# Tuning an antibody Fv against phosphoribosylglycinamide formyltransferase

Target, phosphoribosylglycinamide formyltransferase from Negativicutes (possibly a single domain): MTGEELALEIRKLLLIEGNISETQAAKLIGMSQQNFSQKLKSGTLRYSEVNKLLNALGYEITWNKTKSPNND

Starting antibody Fv: VH: QVQLQQSGAELVRPGASVTLSCKASGYPLSKLFVHWVKQTPVHGLEWIGTIYAYTDSIAYNQKFKGKAILTAGKSSSTAYMELRSLTSEDSAVYYCTGGIVQPKYWGQGTLVTVSA VL: DVVMTQTPLSLPVSLGDQASISCRSSQSAEDEDGTINVHWYLQKPGQSPNLLIYKVSNRASGVPDRFSGSGSGTDFTLKISRVEAEDLGVYFCSQEGPDSLTFGGGTKLEIK

Backbone model:
């Protein structure tokens, strides 16, 4: 997932969770609105920042191992 | 469901302090913005302050700085408001209200009566 | 700080009438990204306020379709398309800023 794709997914999530503005999203993680919006636009949000935002909204980031492509 | 349960009515003397509580169930209190609101017939609904324990943020209405002190207990899932140096002007119904974003859930209110 | 001014203060209606309540903010209610944190609440007698509309036009869960909100800039409106007896009470608008929360003075909906 690129930073641009991540930014789109975050904006979709903010809409679904109640039309959350970028100003409000920044508050959820203790960041200034200007800093949050710039990081979102540039795709430079750290994993810790994304995880903190998602956890504030009731989401967990998990890893799922995919099936082996071959019969072993 | 998220519910906010407030402590019971208080009858207190001028000059004393009182601590009101607001317990969240159905969702972690630390992930809610918890606002405290005073209601009187004269002034309607007045915002006192907001606590957000997830980031350790507190904001106060300037009018209530020094009057109100907001805290939260992580393990008890309870927000607290201490009202200091009570006068008859502090007699009101006090609400806690909160949500993940906008104020959505409201406690039932706590009547505080300050009698000389 | 932002001042929210509601009109009318009292709104008598017959059952089935449309009702319209106005709320005006002293400053633009839009934040830098264009989002408007103006909300509407109903406080029924002896109860705490209940959220009806959030962010101008979004109905809260369980709120009937007869309630609608609109507005922009400084002017906001709550409409009830057909008033029912259960709609009695005091309606409040609010504006939520970065470090503030402000309420309108209230509009009492009365059924004749």
């Amino acid at each position: 997932m690129t930073g641009e794709e991540l930014a789109l997914e975050i904006r979709k999530l903010l809409l679904i969770e109640g039309n959350i503005s970028e100003t409000q999203a920044a508050k959820l993680i203790g960041m200034s609105q200007q800093n949050f919006s710039q990081k979102l636009k540039s795709g430079t949000l750290r994993y810790s920042e994304v995880n903190k935002l998602l956890n504030a909204l009731g989401y967990e980031i998990t890893w799922n191992k995919t099936k082996s492509p071959n019969n072993d | 469901q998220v519910q906010l349960q407030q402590s019971g009515a208080e009858l207190v003397r001028p000059g004393a302090s009182v601590t009101l509580s607001c317990k969240a169930s159905g969702y972690p209190l630390s992930k809610l913005f918890v606002h405290w609101v005073k209601q009187t017939p004269v002034h309607g609904l007045e915002w006192i302050g907001t606590i957000y324990a997830y980031t350790d943020s507190i904001a106060y209405n300037q009018k209530f700085k020094g009057k109100a002190i907001l805290t939260a207990g992580k393990s008890s899932s309870t927000a607290y408001m201490e009202l200091r140096s009570l006068t008859s002007e502090d007699s009101a119904v006090y609400y806690c209200t909160g949500g993940i974003v906008q104020p959505k859930y409201w406690g039932q209110g706590t009547l505080v009566t300050v009698s000389a | 700080d932002v001042v929210m001014t509601q009109t009318p203060l009292s709104l008598p209606v017959s059952l089935g009438d449309q009702a319209s309540i106005s709320c005006r903010s002293s400053q633009s209610a839009e934040d830098e990204d264009g989002t408007i944190n103006v909300h509407w609440y109903l406080q029924k007698p002896g109860q705490s306020p209940n959220l009806l509309i959030y962010k101008v036009s979004n109905r809260a869960s369980g709120v009937p379709d007869r309630f609608s909100g609109s507005g922009s800039g400084t002017d906001f409106t709550l409409k009830i398309s057909r008033v029912e007896a259960e709609d009695l009470g005091v309606y409040f608008c609010s504006q939520e800023g970065p470090d503030s929360l402000t309420f309108g003075g209230g509009t009492k909906l009365e059924i004749k």

The site centres on target residues Gly18 to Gln33, where a loop leads into a helix beginning at Glu22, and includes a helical patch from Lys52 to Leu57. The heavy chain covers that patch and the surface around target Leu28, while the light chain meets the polar loop and the start of the helix. Numbering is sequential along each chain.

All structures and outcomes here are computed, with a model's interface score standing in for measurement. Each round makes one mutation in the working design, the best so far.

## Round 1: heavy-chain p.Ile100Arg

Q: What happens when arginine replaces this CDR-H3 isoleucine?

A: The mutation is predicted to be harmless but no improvement, so it is not kept. Isoleucine only grazes target Leu28, Ala56 and Leu57. Arginine rests against target Leu57 and reaches Glu17, forming a salt bridge and a hydrogen bond to its backbone. Light-chain contacts shift too, with Tyr54 leaving target Gly18 and Asp31 gaining bonds to the target backbone, so gains and losses may cancel.

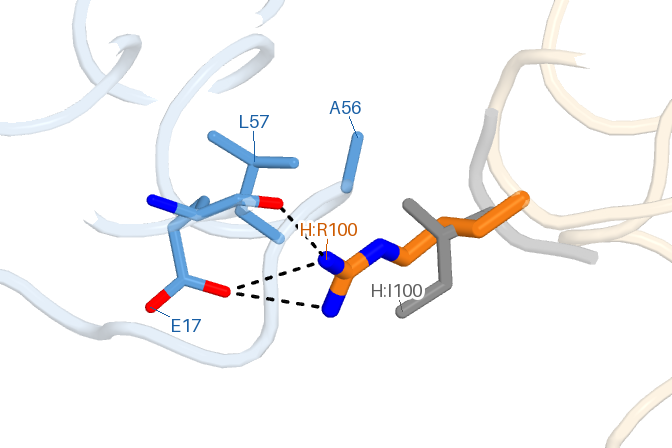
Heavy-chain p.Ile100Arg, with the old side chain gray, the new one orange, and target Glu17, Ala56 and Leu57 blue. In every panel, a dashed line is a polar contact in that particular model; some don't hold up in repeat predictions, and the text doesn't count them.

## Round 2: light-chain p.Asp33Glu

Q: How does a longer acid fare at this CDR-L1 position?

A: The predicted effect is neutral, and aspartate stays. Aspartate lies against target Ser21 and hydrogen-bonds to the backbone of Glu22 and Thr23, despite the nearby negative charge of Glu22. Glutamate keeps this arrangement and adds hydrogen bonds to target Ser21 and Thr23. Its greater flexibility may offset them.

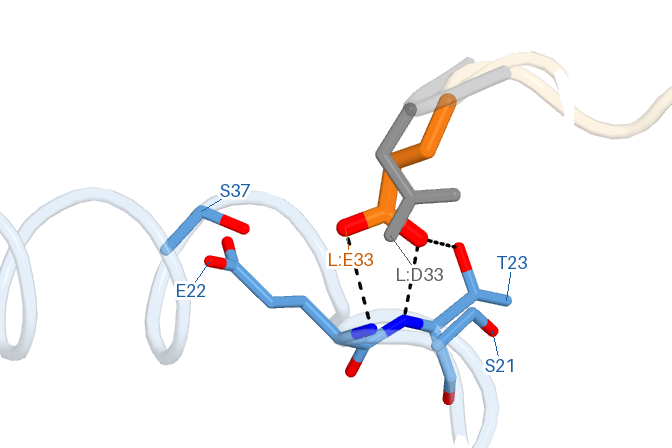
Light-chain p.Asp33Glu with target Ser21, Glu22, Thr23 and Ser37.

## Round 3: heavy-chain p.Tyr52Asn

Q: What follows from exchanging a CDR-H2 ring for a small amide?

A: The design is less likely to bind, by the model, so tyrosine remains. Tyrosine presses against target Leu28 and hydrogen-bonds to its backbone. Asparagine is probably too short and polar to cover that leucine, though the model cannot place this variant reliably.

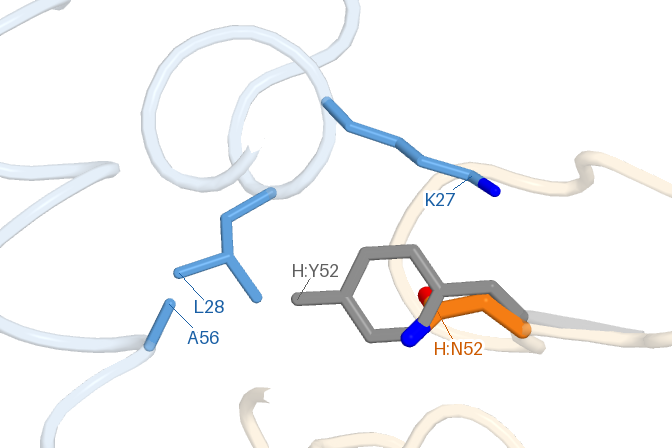
Heavy-chain p.Tyr52Asn with target Lys27, Leu28 and Ala56.

## Round 4: light-chain p.Asp33Arg

Q: What does reversing this charge do?

A: It brings a predicted loss and is dropped. Aspartate sits near target Glu22, so a positive charge might seem attractive, yet arginine yields no dependable bound structure. The first turn of a helix exposes backbone NH groups, and aspartate's ability to accept their hydrogen bonds probably outweighs the repulsion.

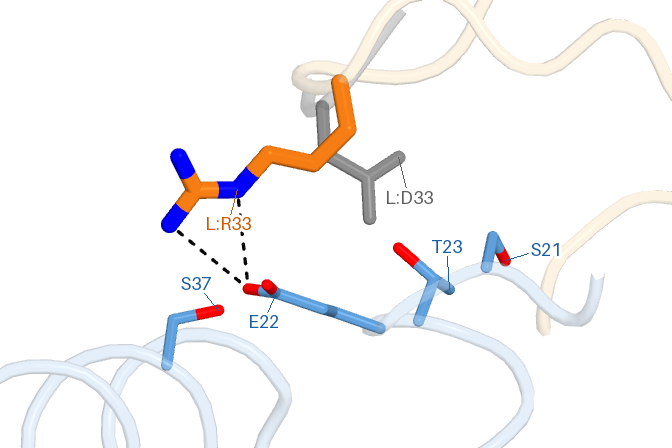
Light-chain p.Asp33Arg with target Ser21, Glu22, Thr23 and Ser37.

## Round 5: light-chain p.Lys55Phe

Q: How does an aromatic ring compare with lysine in CDR-L2?

A: Phenylalanine is inferior by the score, and lysine stays. Lysine lies along target Asn19, while the variant's contacts are uncertain. A rigid, nonpolar ring may be a poor partner for this polar loop.

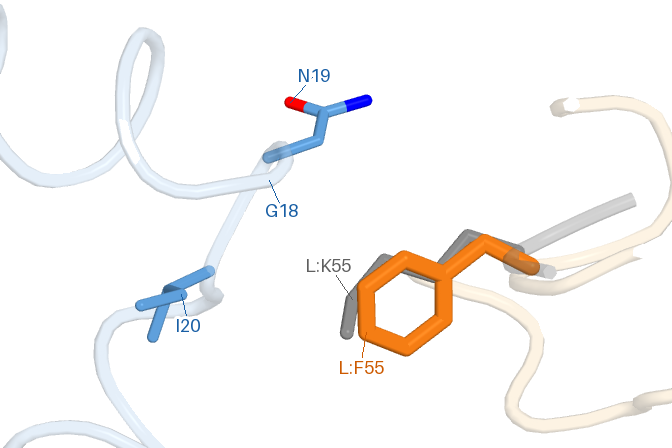
Light-chain p.Lys55Phe with target Gly18, Asn19 and Ile20.

## Round 6: light-chain p.Thr35Val

Q: What comes of swapping a hydroxyl for a methyl in CDR-L1?

A: This is a predicted gain, and valine enters the working design. Both residues sit against target Ser21, so the contacts do not explain the difference. A nonpolar group of similar shape may simply be easier to bury.

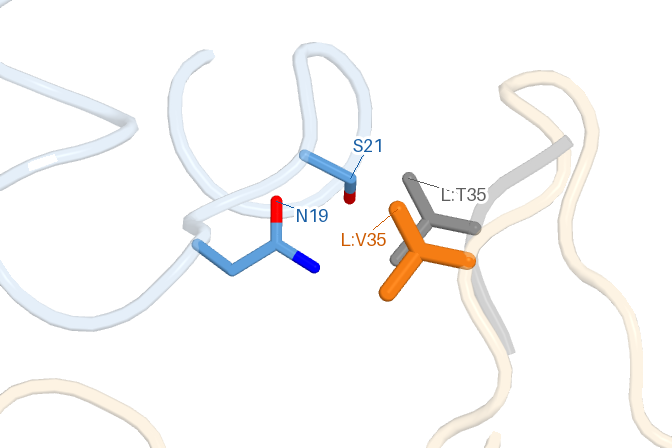
Light-chain p.Thr35Val with target Asn19 and Ser21.

## Round 7: heavy-chain p.Phe33Glu

Q: What if an acid takes the place of this CDR-H1 ring?

A: The predicted effect is strongly negative, so phenylalanine is retained. Its ring leans on target Lys27 and Leu28. Glutamate could in principle pair with the lysine, but no trustworthy placement emerges. The spot probably needs a nonpolar surface against the leucine and the lysine's carbon chain.

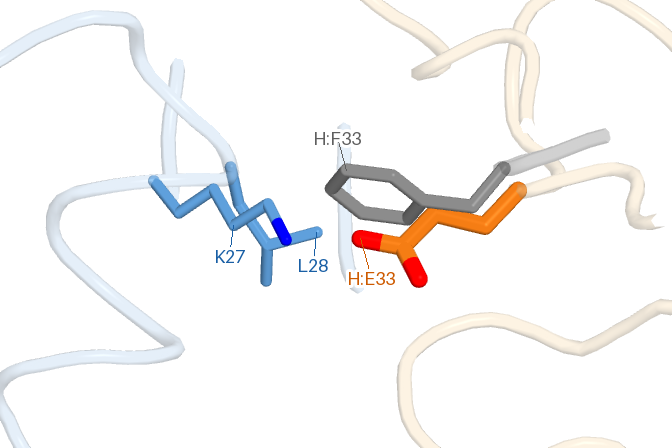
Heavy-chain p.Phe33Glu with target Lys27 and Leu28.

## Round 8: light-chain p.Lys55Arg

Q: How does a different positive side chain perform here?

A: Arginine is predicted to be harmful and is set aside. In the current working design, lysine touches target Asn19 and hydrogen-bonds to Gln24. Arginine bonds to the backbone of target Gly18 instead, and light-chain Asn37 also loses its bond to target Gln24. Together with round 5, this suggests that lysine's slim shape and amino tip matter beyond charge alone.

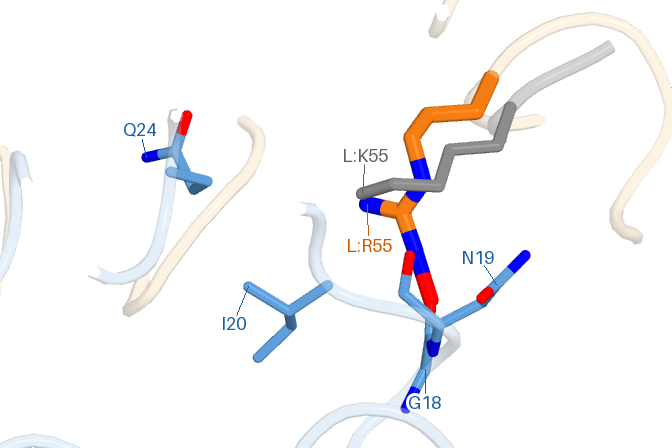
Light-chain p.Lys55Arg with target Gly18, Asn19, Ile20 and Gln24.

## Round 9: light-chain p.Asp33Leu

Q: What happens with a similarly branched but nonpolar side chain?

A: By the model, the design is far less likely to bind, and aspartate stays. Here aspartate bonds to the backbone of target Glu22 and Thr23 and to the side chains of target Thr23 and Gln33. The leucine variant cannot be positioned with confidence. Its side chain forms no hydrogen bonds, which plausibly leaves the start of the helix without a partner.

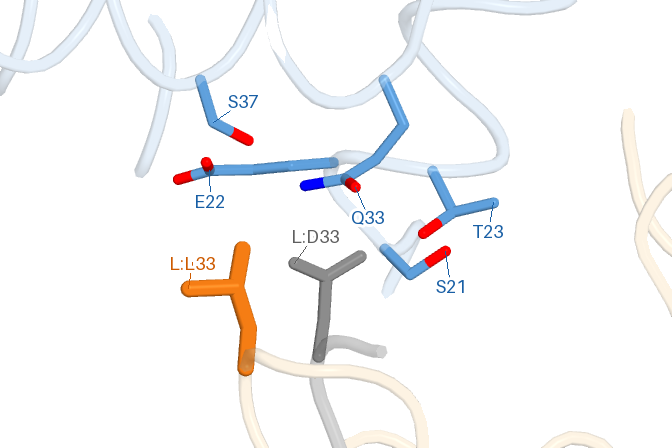
Light-chain p.Asp33Leu with target Ser21, Glu22, Thr23 and Gln33.

## Round 10: light-chain p.Asp31Glu

Q: What does lengthening this other CDR-L1 acid do?

A: It is predicted to be helpful and is carried forward. Aspartate hydrogen-bonds to target Ser21, whereas glutamate reaches Thr23 as well. Light-chain Asn37 gains a bond to target Ser21, and light-chain Glu96 to target Gln24. Meanwhile, light-chain Asp33 gives up its bonds to target Thr23, and heavy-chain Tyr52 its bond to the target Leu28 backbone. The benefit may come from both the longer reach and this resettling.

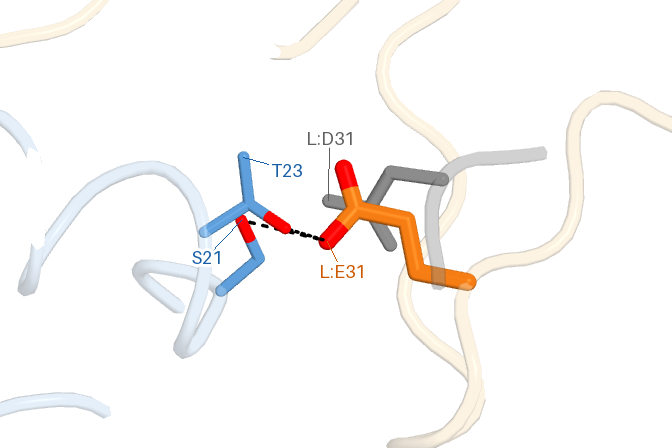
Light-chain p.Asp31Glu with target Ser21 and Thr23.

## Round 11: light-chain p.Asp33Glu

Q: How does this mutation fare alongside light-chain Glu31?

A: The designs are about level by the score, so aspartate remains. Glutamate loses aspartate's contact with target Ser21 and its bond to the Glu22 backbone. Neighbouring light-chain Glu32 picks up contacts with target Glu22 and the Thr23 backbone, which may compensate.

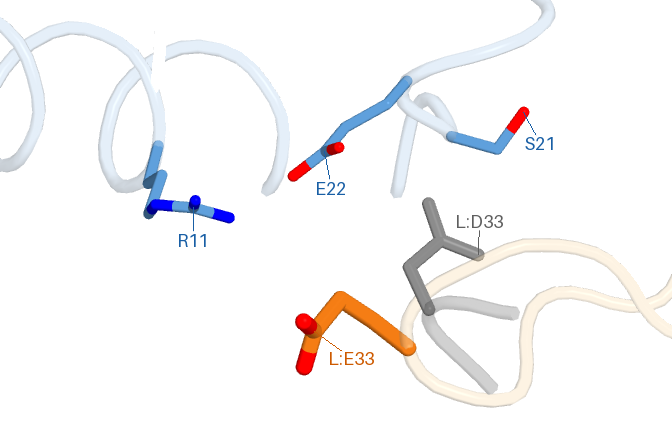
Light-chain p.Asp33Glu with target Arg11, Ser21 and Glu22.

## Round 12: light-chain p.Val35Ile

Q: What is the effect of one more carbon here?

A: Little change is predicted, and valine is kept. Isoleucine preserves the contact with target Ser21 and extends to Asn19, while light-chain Lys55 loses touch with target Gly18. The extra bulk seems to trade one contact for another.

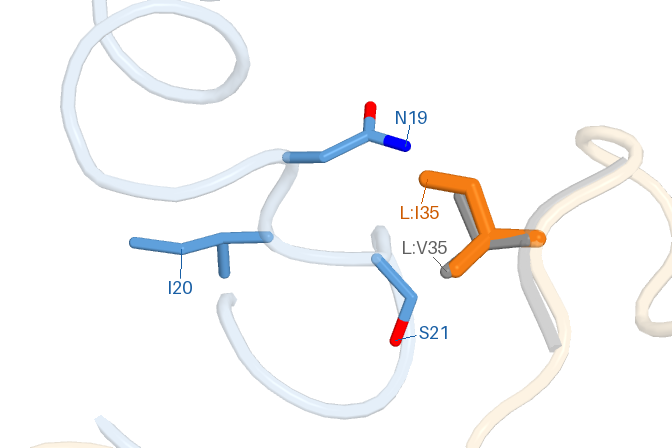
Light-chain p.Val35Ile with target Asn19, Ile20 and Ser21.

## Round 13: light-chain p.Pro98Glu

Q: What happens when glutamate replaces this CDR-L3 proline?

A: The variant is superior by the score and becomes the working design. Like proline, glutamate rests on target Thr23, but it also hydrogen-bonds to the backbone of target Gln33. That bond is a likely contributor, although freeing the loop from proline's ring could also matter.

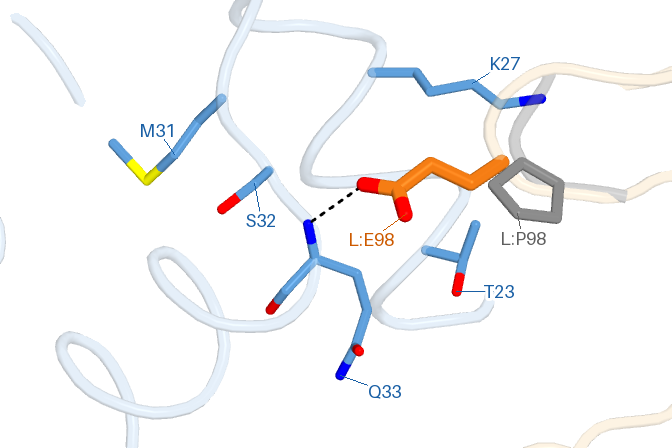
Light-chain p.Pro98Glu with target Thr23, Lys27, Met31, Ser32 and Gln33.

## Round 14: light-chain p.Glu31Lys

Q: How does a long basic side chain compare with a long acidic one?

A: The result is a large predicted loss, and glutamate stays. Its hydrogen bonds to target Ser21 and Thr23 disappear, leaving lysine just brushing Thr23. Light-chain Lys55 also loses its bond to the target Asn19 backbone. These target hydroxyls appear to want an acceptor, which lysine's side chain cannot supply.

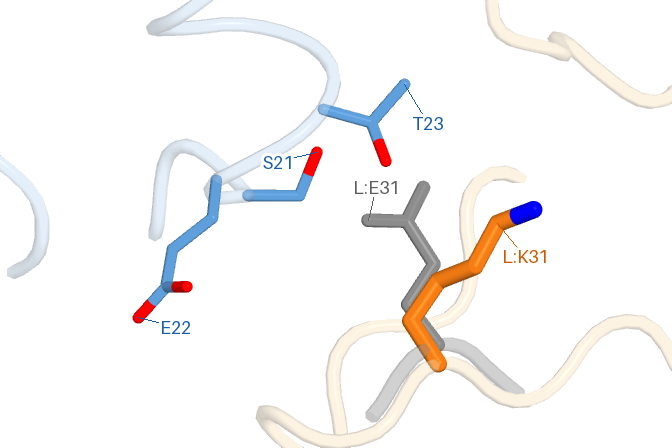
Light-chain p.Glu31Lys with target Ser21, Glu22 and Thr23.

## Round 15: light-chain p.Glu31Asp

Q: What does returning to the starting residue do now?

A: It is predicted to be very harmful and is not adopted. Aspartate holds target Ser21 but misses Thr23, and several shifts from round 10 reverse. Since the charge is unchanged, reach is the likely issue. The loss exceeds the earlier gain, perhaps because light-chain Glu98 is now present, though the contacts do not settle this.

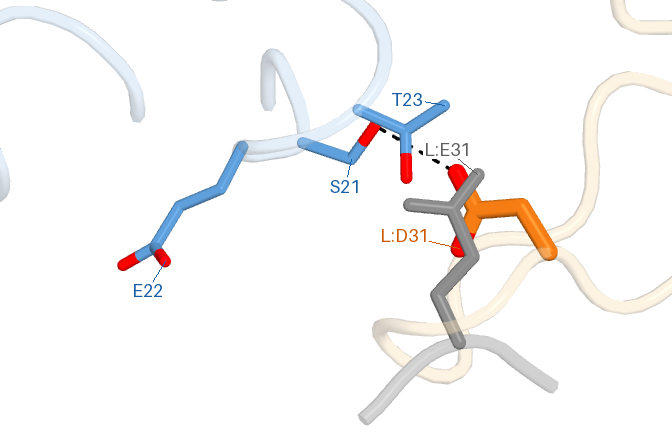
Light-chain p.Glu31Asp with target Ser21, Glu22 and Thr23.

## Round 16: light-chain p.Asn37Gly

Q: What happens with glycine at this CDR-L1 position?

A: The variant is far inferior by the score, so asparagine remains. Asparagine hydrogen-bonds to target Ser21 and Gln24, bridging loop and helix, whereas glycine makes no lasting contact. Light-chain Glu98 also loses its bond to the target Gln33 backbone. Both the missing bridge and a looser binder loop may contribute.

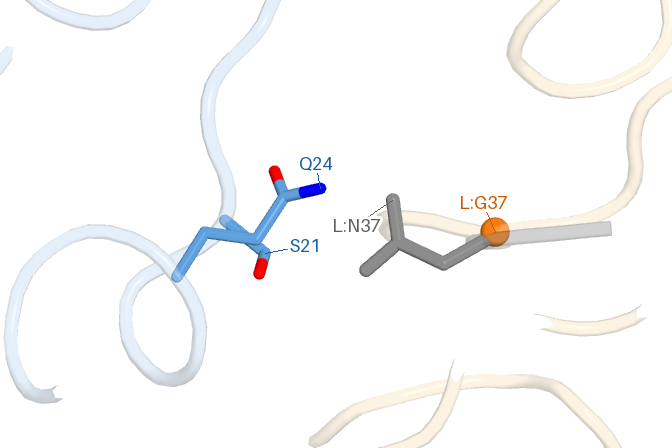
Light-chain p.Asn37Gly with target Ser21 and Gln24.

## Round 17: light-chain p.Asp33Asn

Q: What if this acid becomes a neutral amide of the same size?

A: The predicted effect is negative, and aspartate is retained. Asparagine removes the repulsion with target Glu22 but loses the bond to its backbone, only skimming Ile20, Ser21 and Glu22. With glutamate tolerated and arginine, leucine and asparagine all disfavored, the start of this helix appears to prefer a carboxylate.

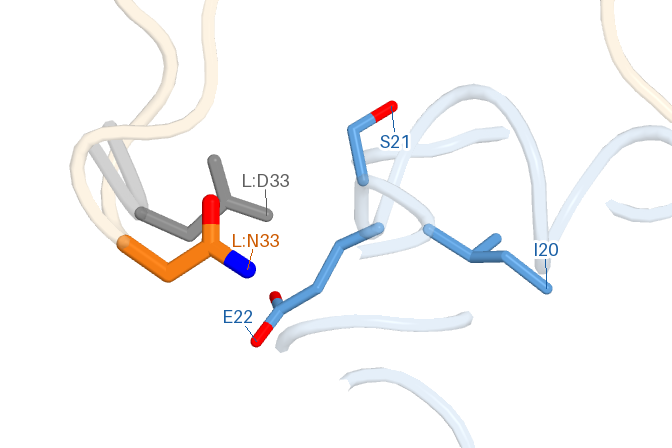
Light-chain p.Asp33Asn with target Ile20, Ser21 and Glu22.

## The final design: light-chain p.Asp31Glu, p.Thr35Val and p.Pro98Glu

The best design overall: VH: QVQLQQSGAELVRPGASVTLSCKASGYPLSKLFVHWVKQTPVHGLEWIGTIYAYTDSIAYNQKFKGKAILTAGKSSSTAYMELRSLTSEDSAVYYCTGGIVQPKYWGQGTLVTVSA VL: DVVMTQTPLSLPVSLGDQASISCRSSQSAEEEDGVINVHWYLQKPGQSPNLLIYKVSNRASGVPDRFSGSGSGTDFTLKISRVEAEDLGVYFCSQEGEDSLTFGGGTKLEIK

By the model, it is far more likely to bind than the starting Fv, and its interface is predicted with moderate confidence.

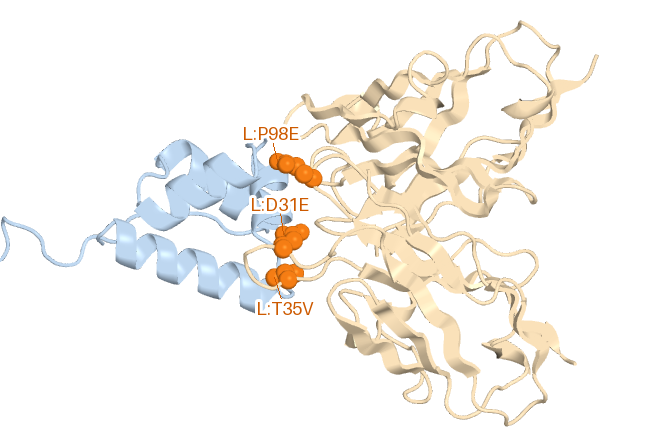
The final complex, with the target pale blue, the binder pale orange, and side chains that differ from the start as orange spheres.

## What this target wants from a binder

The predictions favor hydrogen-bonding partners around target Ser21 to Gln24. On the light chain, that means glutamate at 31 for its reach, either acid at 33, and asparagine at 37. They also favor light-chain valine or isoleucine at 35, lysine at 55, and glutamate over proline at 98. Light-chain Glu96 forms a modelled salt bridge with target Lys27, though no mutation tests it.

On the heavy chain, the predictions favor the aromatic rings of Phe33 and Tyr52 over target Leu28, while position 100 accepts isoleucine or arginine.

The changes to avoid, by the model, are replacing those rings with smaller polar or charged groups, shortening or reversing the acid at light-chain 31, removing the light-chain Asn37 side chain, and putting bulkier residues at light-chain 55. Light-chain 33 should stay acidic even beside target Glu22, where bonding to the helix backbone appears to be worth the nearby like charge.